# Tuning a nanobody against a Cro/CI family regulator

Our target is a Cro/CI family transcriptional regulator from Burkholderiales, or possibly one domain of it. The site we are looking at is mostly helical, taking in the N-terminal stretch and parts of later helices and loops.

Here is the target: MDILTYLDTKQLTRSAFASSLGVSPGLVYQWLNGLRPIAPGQCVAIERLTQGAITRRDLRSDWREIWPELAEEKV

And here is our starting nanobody: QVQLVESGGGLVQAGGSLRLSCGASGTSISNYSMGWYRQASGKQRELVASISSRGSADYADSVKGRFTISRDNAKNTVYLQMNSLKPEDTAVYYCKALGAGYDGIDAYWGQGTQVTVSS

In silico complex, binder last:
């Protein structure tokens, strides 16, 4: 699922989510509004934090270029 | 004022298909995460399917392989194609839109459309 759906489902604030990742709430705001792409390392961190509820595929449209191995996992 | 209006519900026999539509007005859904939820009588409302602003879809395990969520941003509409319907799919189906708010999440609900699957 994407970040917005995750936050709504878990009833989490932007600030609580940012704190769990060790980032500013302002950075999460920029991610949610499409003002800044989520760095690949942060995509991995979000996936781990959410135990796979949010995946790296959910966070970046270019995930096939960054993590080509994920295309093979659907086999 | 953001408004969501569901349509396409009705009575259908088990094994049948329905396509739900959610038309949005008052804003473009291009930057919204969209979802379909359902509430059976006496049950809690549950997430059925969601689709990100970029088109990435996710499904509840109970509907995987049978339901497909899609979006058409040019028509400001989200769809739920429901195939191989079962009596346990009987519920009121709600559309939900999620946007990034200033300090939280802006959430909007539709009024719902009844889906009844007879055996």
């Amino acid at each position: 699922m994407d970040i917005l759906t995750y936050l709504d489902t878990k009833q989490l604030t932007r600030s609580a989510f940012a704190s769990s990742l060790g980032v500013s709430p302002g950075l999460v705001y920029q991610w949610l509004n499409g003002l800044r792409p989520i760095a690949p390392g942060q995509c991995v961190a979000i996936e781990r934090l959410t135990q796979g509820a949010i995946t790296r595929r959910d966070l970046r449209s270019d995930w096939r270029e960054i993590w080509p191995e994920l295309a093979e996992e659907k086999v | 004022q953001v408004q969501l209006v569901e349509s396409g519900g009705g009575l259908v026999q088990a094994g049948g298909s329905l396509r739900l539509s959610c038309g949005a007005s008052g804003t473009s859904i291009s930057n919204y995460s969209m979802g379909w939820y359902r509430q059976a009588s006496g049950k809690q409302r549950e997430l059925v399917a969601s689709i990100s602003s970029r088109g990435s879809a996710d499904y509840a395990d109970s509907v995987k392989g049978r339901f497909t969520i899609s979006r058409d941003n040019a028509k400001n509409t989200v769809y739920l194609q429901m195939n191989s319907l079962k009596p346990e799919d009987t519920a009121v189906y709600y559309c939900k839109a999620l946007g990034a708010g200033y300090d939280g999440i802006d959430a909007y609900w539709g009024q719902g459309t009844q889906v009844t699957v007879s055996s």

Numbering runs sequentially along each chain, with no antibody scheme. Every structure and outcome here is a structural model's prediction, plausible but untested by experiment.

At the outset, the nanobody's CDR1 and CDR2 meet the target's N-terminus, CDR2 also reaches the target's Asp58 and Leu59, and CDR3 lies across the first helix toward Arg14 and Leu32. Each round mutates the best design so far, which we call the baseline, and is compared with it.

## Round 1: S50Y

We begin in CDR2 with S50Y, which is predicted to weaken binding sharply. Ser50 only grazes the target's Thr5, and with tyrosine there the model cannot place the nanobody with confidence. Perhaps the space beside the helix is too tight for a ring.

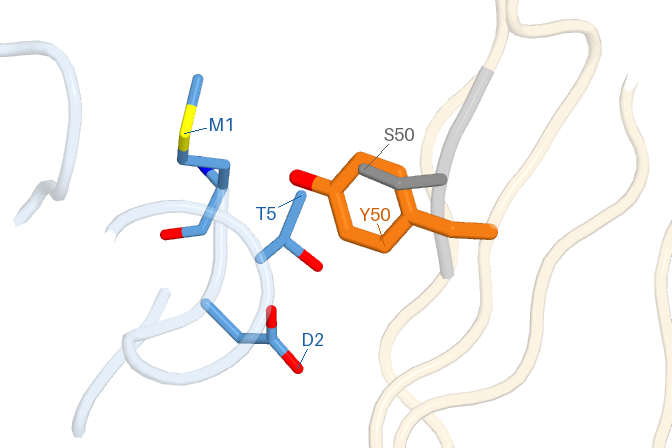
S50Y near the target's Met1, Asp2 and Thr5, with the old side chain gray, the new one orange and target residues blue. In every panel, a dashed line is a polar contact in that particular model; the text counts only contacts that most of the models share.

## Round 2: S33Y

Next comes S33Y in CDR1, and the predicted effect is strongly negative. Ser33 hydrogen-bonds to the target's Asp2 and rests against Leu4, while the mutant has no reliable pose. Tyrosine has a hydroxyl too, but probably holds it too far out to do serine's job. We keep the starting design.

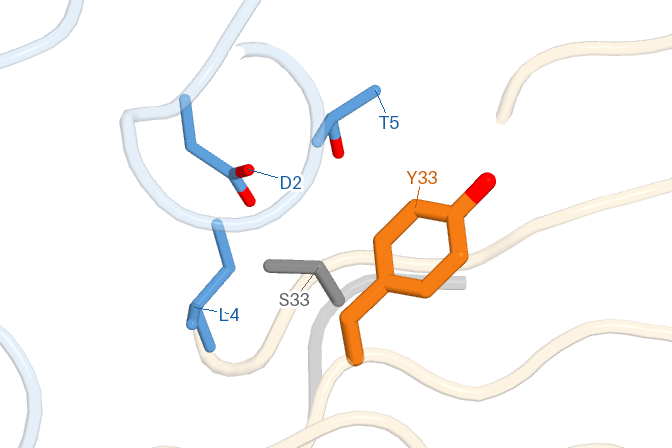
S33Y beside the target's Asp2, Leu4 and Thr5.

## Round 3: A100G

In CDR3, A100G leaves the nanobody about as likely to bind, by the model. Ala100 packs against the target's Leu32, whereas glycine just brushes Leu4, Leu32 and Asn33. The methyl group seems to contribute little, and the baseline stands.

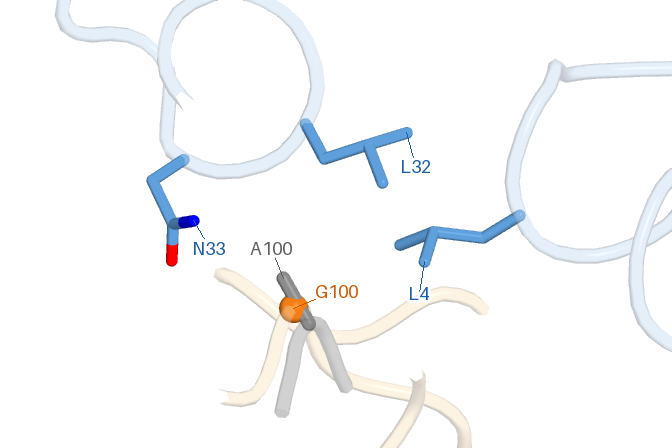
A100G with the target's Leu4, Leu32 and Asn33.

## Round 4: Y102L

Further along CDR3 we have Y102L, whose predicted effect is neutral. Tyr102 hydrogen-bonds to the target's Arg14 through its own backbone, and leucine does the same. That would explain why the ring can go, though nothing is gained by removing it.

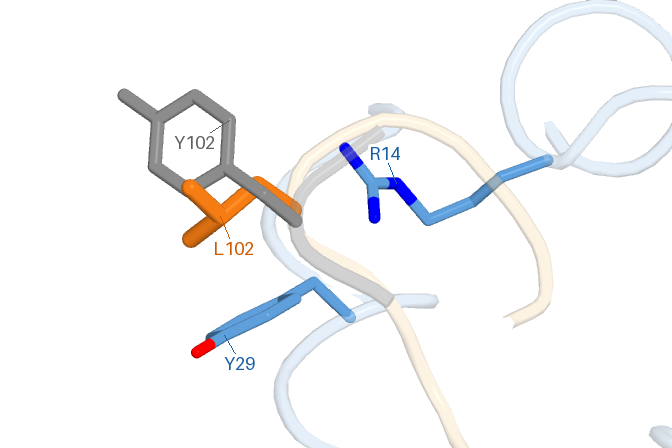
Y102L near the target's Arg14 and Tyr29.

## Round 5: Y102I

At the same position, Y102I is predicted to leave binding much as it is. Isoleucine branches closer to the main chain, yet the backbone bond to the target's Arg14 survives. The side chain looks secondary here, and Tyr102 stays.

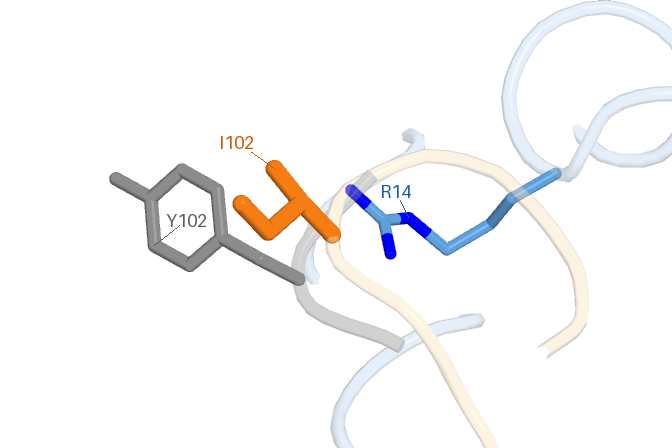
Y102I next to the target's Arg14.

## Round 6: D58W

Back in CDR2, D58W makes the nanobody more likely to bind, by the model. The binder's residue 58 lies against the target's Met1 both before and after. A broad indole ring plausibly suits methionine's greasy side chain better than a carboxylate does. This design becomes the baseline.

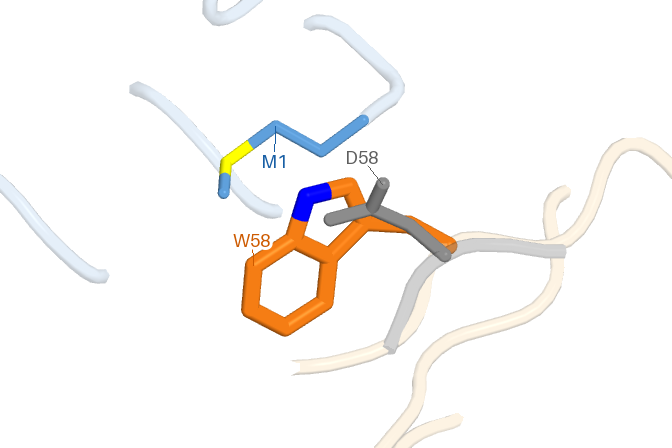
D58W beside the target's Met1.

## Round 7: K96R, L98F and D103T

Now we change CDR3 with K96R, L98F and D103T together, and the predicted effect is heavily negative. In the baseline, Lys96 forms a salt bridge with the target's Asp8, and Leu98 packs against Leu4, Thr5 and Asp8. Asp103, which initially formed a salt bridge with Arg14, by now hardly reaches it.

The mutant yields no trustworthy pose. Larger side chains may crowd the helix, but we cannot single out one mutation.

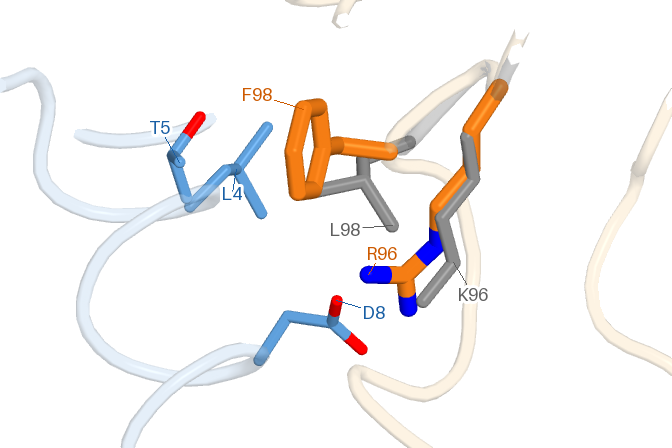
L98F and K96R laid onto the earlier design's pose, with the target's Leu4, Thr5 and Asp8.

## Round 8: A100E

We return to position 100 with A100E, which is predicted to weaken binding. Glutamate keeps alanine's packing on the target's Leu32, and adds a salt bridge to Arg14 and a hydrogen bond to Asn33. So the contacts alone do not explain the result. Stripping water from a carboxylate may cost more than those bonds repay, a price neither alanine nor glycine would face.

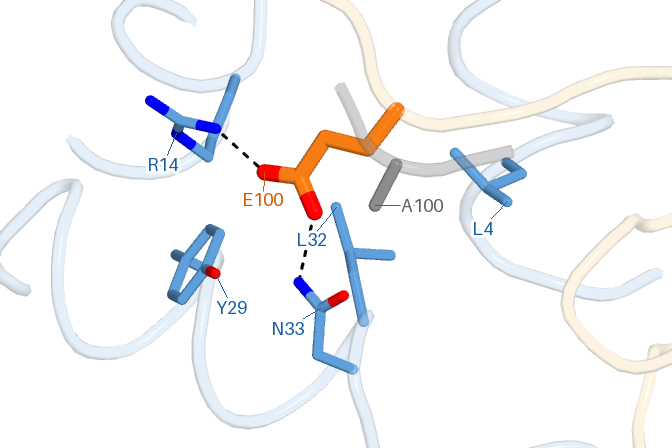
A100E among the target's Leu4, Arg14, Tyr29, Leu32 and Asn33.

## Round 9: L98S

With L98S, the nanobody is far less likely to bind, by the model. Leucine's packing on the target's Leu4, Thr5 and Asp8 gives way to a hydrogen bond with Asp8. Elsewhere, the binder's Ile105 leaves Leu4 and its Ser56 loses a hydrogen bond to the target's Asp58, while Asp103 gains bonds to Arg14 and Ser15.

The new polar contacts apparently cannot replace a hydrophobic side chain seated on the helix. Leu98 stays.

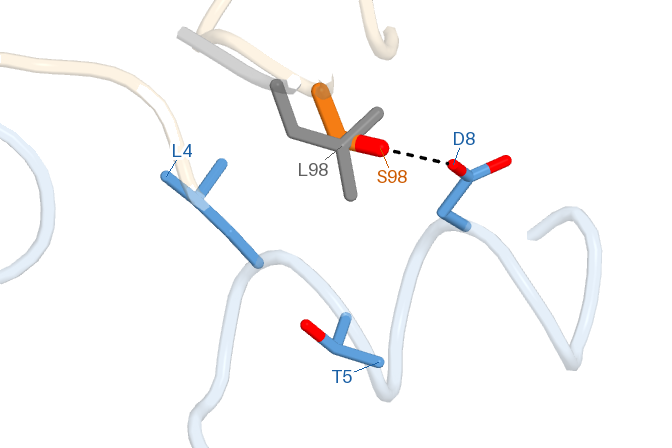
L98S against the target's Leu4, Thr5 and Asp8.

## Round 10: K96V, L98V and G104S

Here K96V, L98V and G104S arrive together, and they are predicted to weaken binding greatly. No dependable pose emerges. Valine cannot reproduce Lys96's salt bridge to the target's Asp8, and it has less reach than Leu98. Gly104, which only skims Arg14, may supply flexibility that serine lacks. Any of these could be responsible.

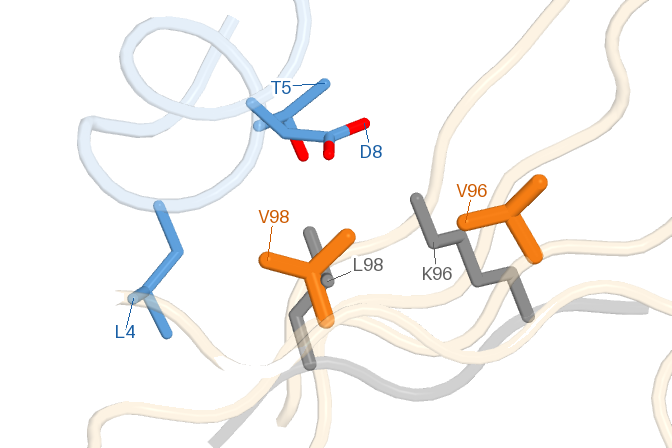
L98V and K96V with the target's Leu4, Thr5 and Asp8.

## Round 11: S33H, S52G and L98F

This round spans the CDRs with S33H, S52G and L98F, for a large negative predicted effect. In the baseline, Ser33 and Ser52 both meet the target's Asp2, and Leu98 covers the adjoining helix. The model finds no convincing placement for the mutant. Rings at 33 and 98 may be too bulky, though the loss of Ser52's side chain could also matter.

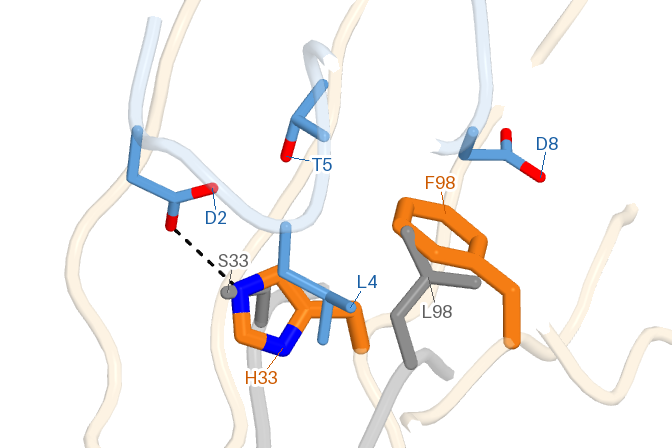
S33H and L98F near the target's Asp2, Leu4, Thr5 and Asp8.

## Round 12: I105V

Trimming CDR3 with I105V has essentially no predicted effect. Like isoleucine, valine packs against the target's Leu4, Leu7 and Asp8. The binder's Asp103 also picks up hydrogen bonds to Arg14 and Ser15, with no net benefit. We stay with the D58W baseline.

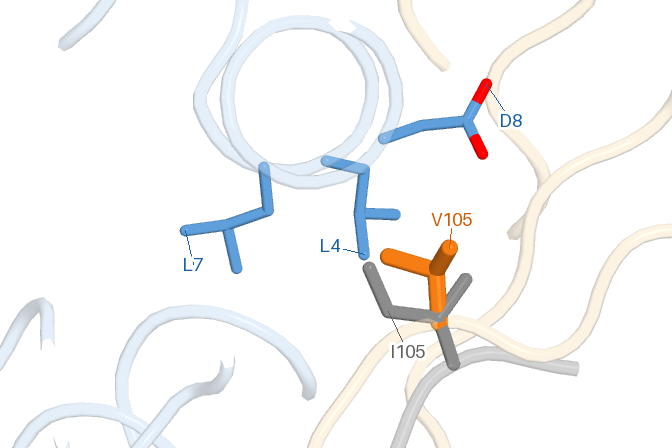
I105V beside the target's Leu4, Leu7 and Asp8.

## Round 13: S33M, W58Q and K96N

Combining S33M, W58Q and K96N leaves the nanobody much less likely to bind, by the model, and its pose is uncertain. Methionine lacks the hydroxyl that Ser33 offers the target's Asp2, glutamine removes the ring lying on Met1, and asparagine has no charge to pair with Asp8. We cannot apportion the loss among them.

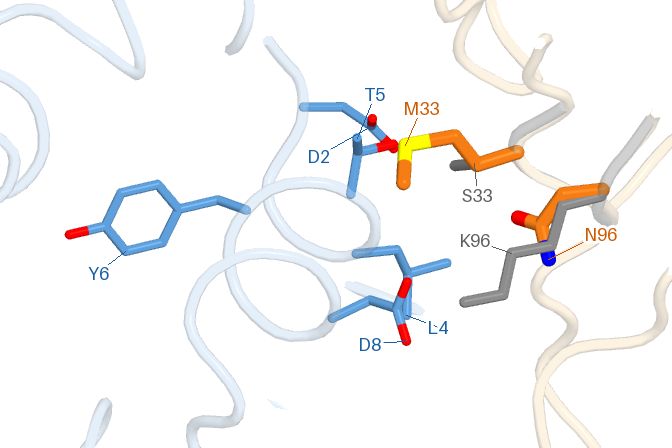
S33M and K96N laid onto the earlier design's pose, with the target's Asp2, Leu4, Thr5, Tyr6 and Asp8.

## Round 14: I105S

Now take I105S, which is predicted neither to strengthen nor to weaken binding appreciably. Serine makes no lasting contact where isoleucine packs against the target's Leu4, Leu7 and Asp8. Ile105 remains, but its packing looks dispensable. Compare position 98, where serine is costly beside much the same target residues.

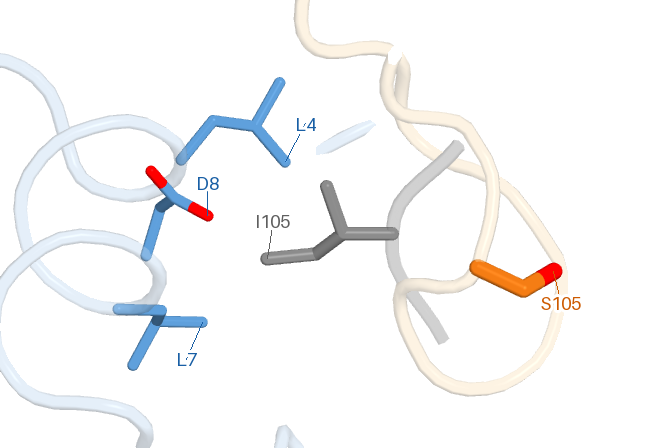
I105S with the target's Leu4, Leu7 and Asp8.

## Round 15: D103R

D103R reverses a charge in CDR3, and the predicted effect is positive. Both aspartate and arginine make only glancing contact with the target's Arg14, so the contacts offer no explanation, and simple charge pairing would suggest the opposite. We carry Arg103 into the baseline alongside Trp58.

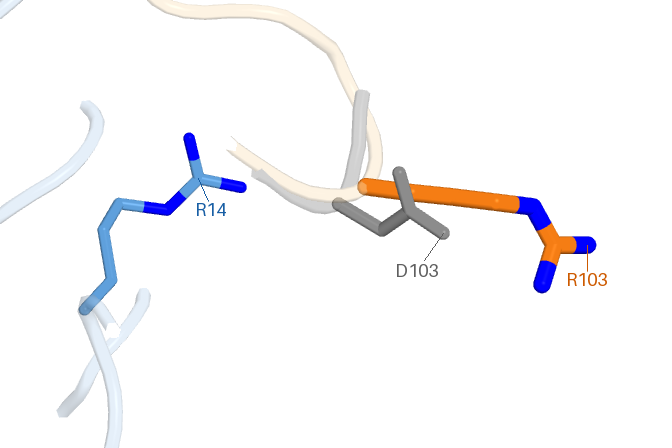
D103R near the target's Arg14.

## Round 16: S53K

In CDR2, S53K leaves the chance of binding about the same, by the model. Ser53 has no persistent contact, while lysine reaches the backbone of the target's Leu32 with a hydrogen bond. Meanwhile the binder's Leu98 loses its packing on Leu4, which may offset the gain. The baseline is unchanged.

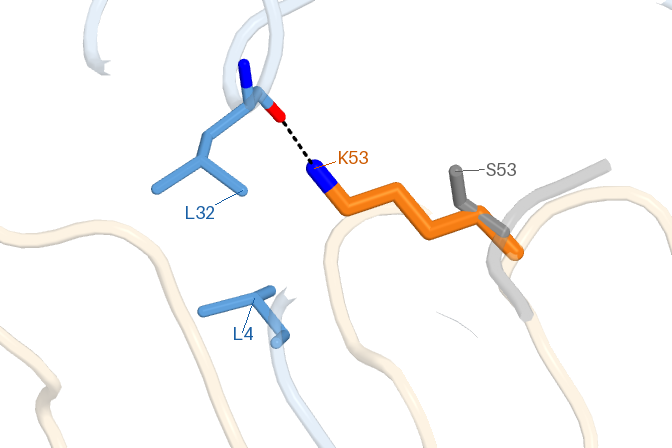
S53K with the target's Leu4 and Leu32.

## Round 17: S53K, S56R and A107S

S53K now comes with S56R and A107S, and the set is predicted to strengthen binding. Lys53 again bonds to the backbone of the target's Leu32. Where Ser56 hydrogen-bonds to the target's Asp58, arginine forms a salt bridge with it and packs against both Arg57 and Asp58. Position 107, in CDR3, has no steady contact either way.

Since S53K alone is neutral, the long, charged Arg56 is a tempting explanation, but no variant isolates it. All three mutations join the baseline.

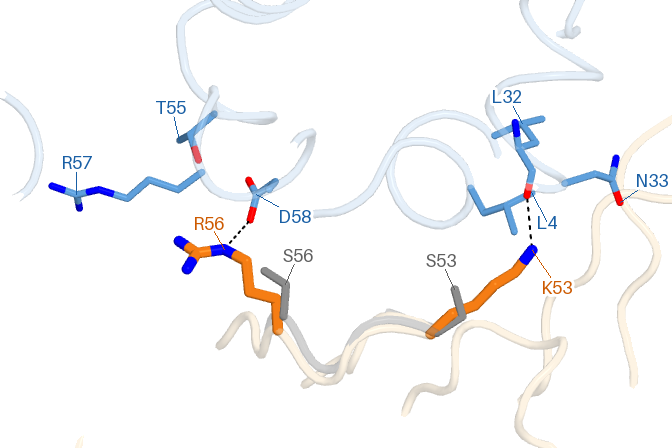
S56R and S53K with the target's Leu4, Leu32, Asn33, Thr55, Arg57 and Asp58.

## Round 18: G101S

For G101S in CDR3, the predicted effect is negligible. Glycine and serine both hydrogen-bond to the target's Arg14 through the backbone. As at position 102, a main-chain contact seems to tolerate a different side chain. We keep Gly101.

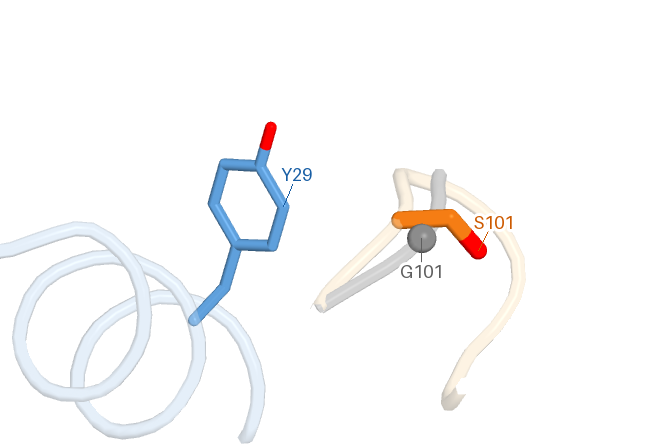
G101S near the target's Tyr29.

## Round 19: G99I

G99I, also in CDR3, is predicted to leave binding about level. Despite its bulk, isoleucine touches the target's Leu4 as faintly as glycine does. The binder's Ile105 gains packing on Asp8, with no evident payoff, and the baseline holds.

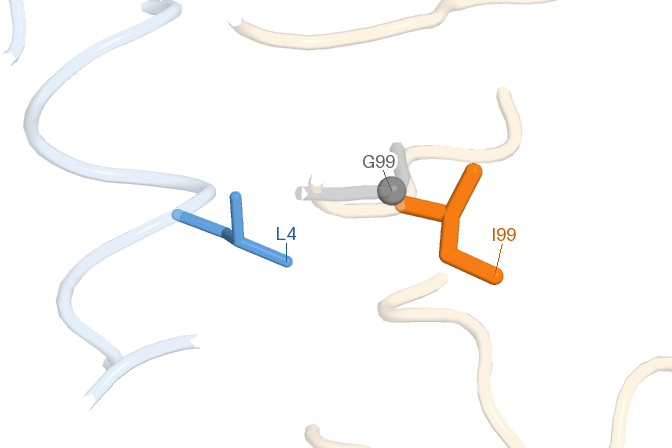
G99I beside the target's Leu4.

## The resulting design

The best design overall comes from round 17, and carries S53K, S56R, D58W, D103R and A107S. It is far more likely to bind than the starting nanobody, by the model, and its interface is predicted with confidence.

Here is its sequence: QVQLVESGGGLVQAGGSLRLSCGASGTSISNYSMGWYRQASGKQRELVASISKRGRAWYADSVKGRFTISRDNAKNTVYLQMNSLKPEDTAVYYCKALGAGYRGIDSYWGQGTQVTVSS

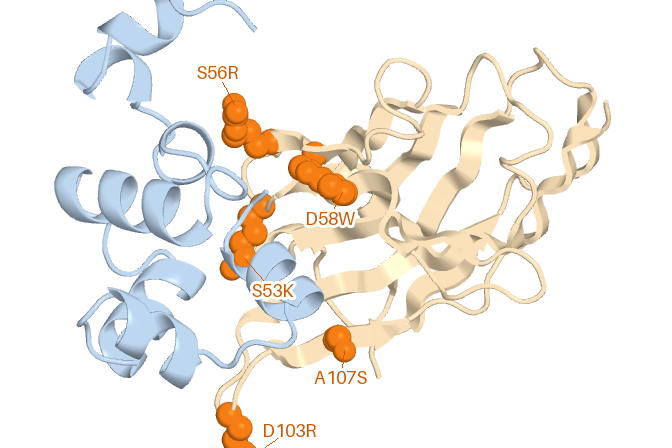
The whole final complex, with the target pale blue, the binder pale orange and side chains that differ from the start as orange spheres.

## What this target wants from a binder

The predictions favor a close fit around the target's N-terminal helix. That means small serines at binder positions 33 and 50, and a leucine at 98 lying across the target's Leu4, Thr5 and Asp8. Lys96 pairs with Asp8, which the framework's Tyr37 also hydrogen-bonds in the final design. Keeping the lysine looks prudent, although it is only ever changed in combination.

Around that core, the model prefers a tryptophan at 58 against the target's Met1 and, for unclear reasons, an arginine at 103. It also favors the combination that brings Lys53 to the target's Leu32 and Arg56 to the target's Asp58. Positions 101 and 102 hold the target's Arg14 through their backbones and, like 99 and 105, accept the substitutions tried.

The predictions argue against tyrosine at 33 or 50, serine at 98, and glutamate at 100, where a small, uncharged residue serves better. They also caution against changing several residues along the helix at once, or trusting a new polar contact to mean a better design.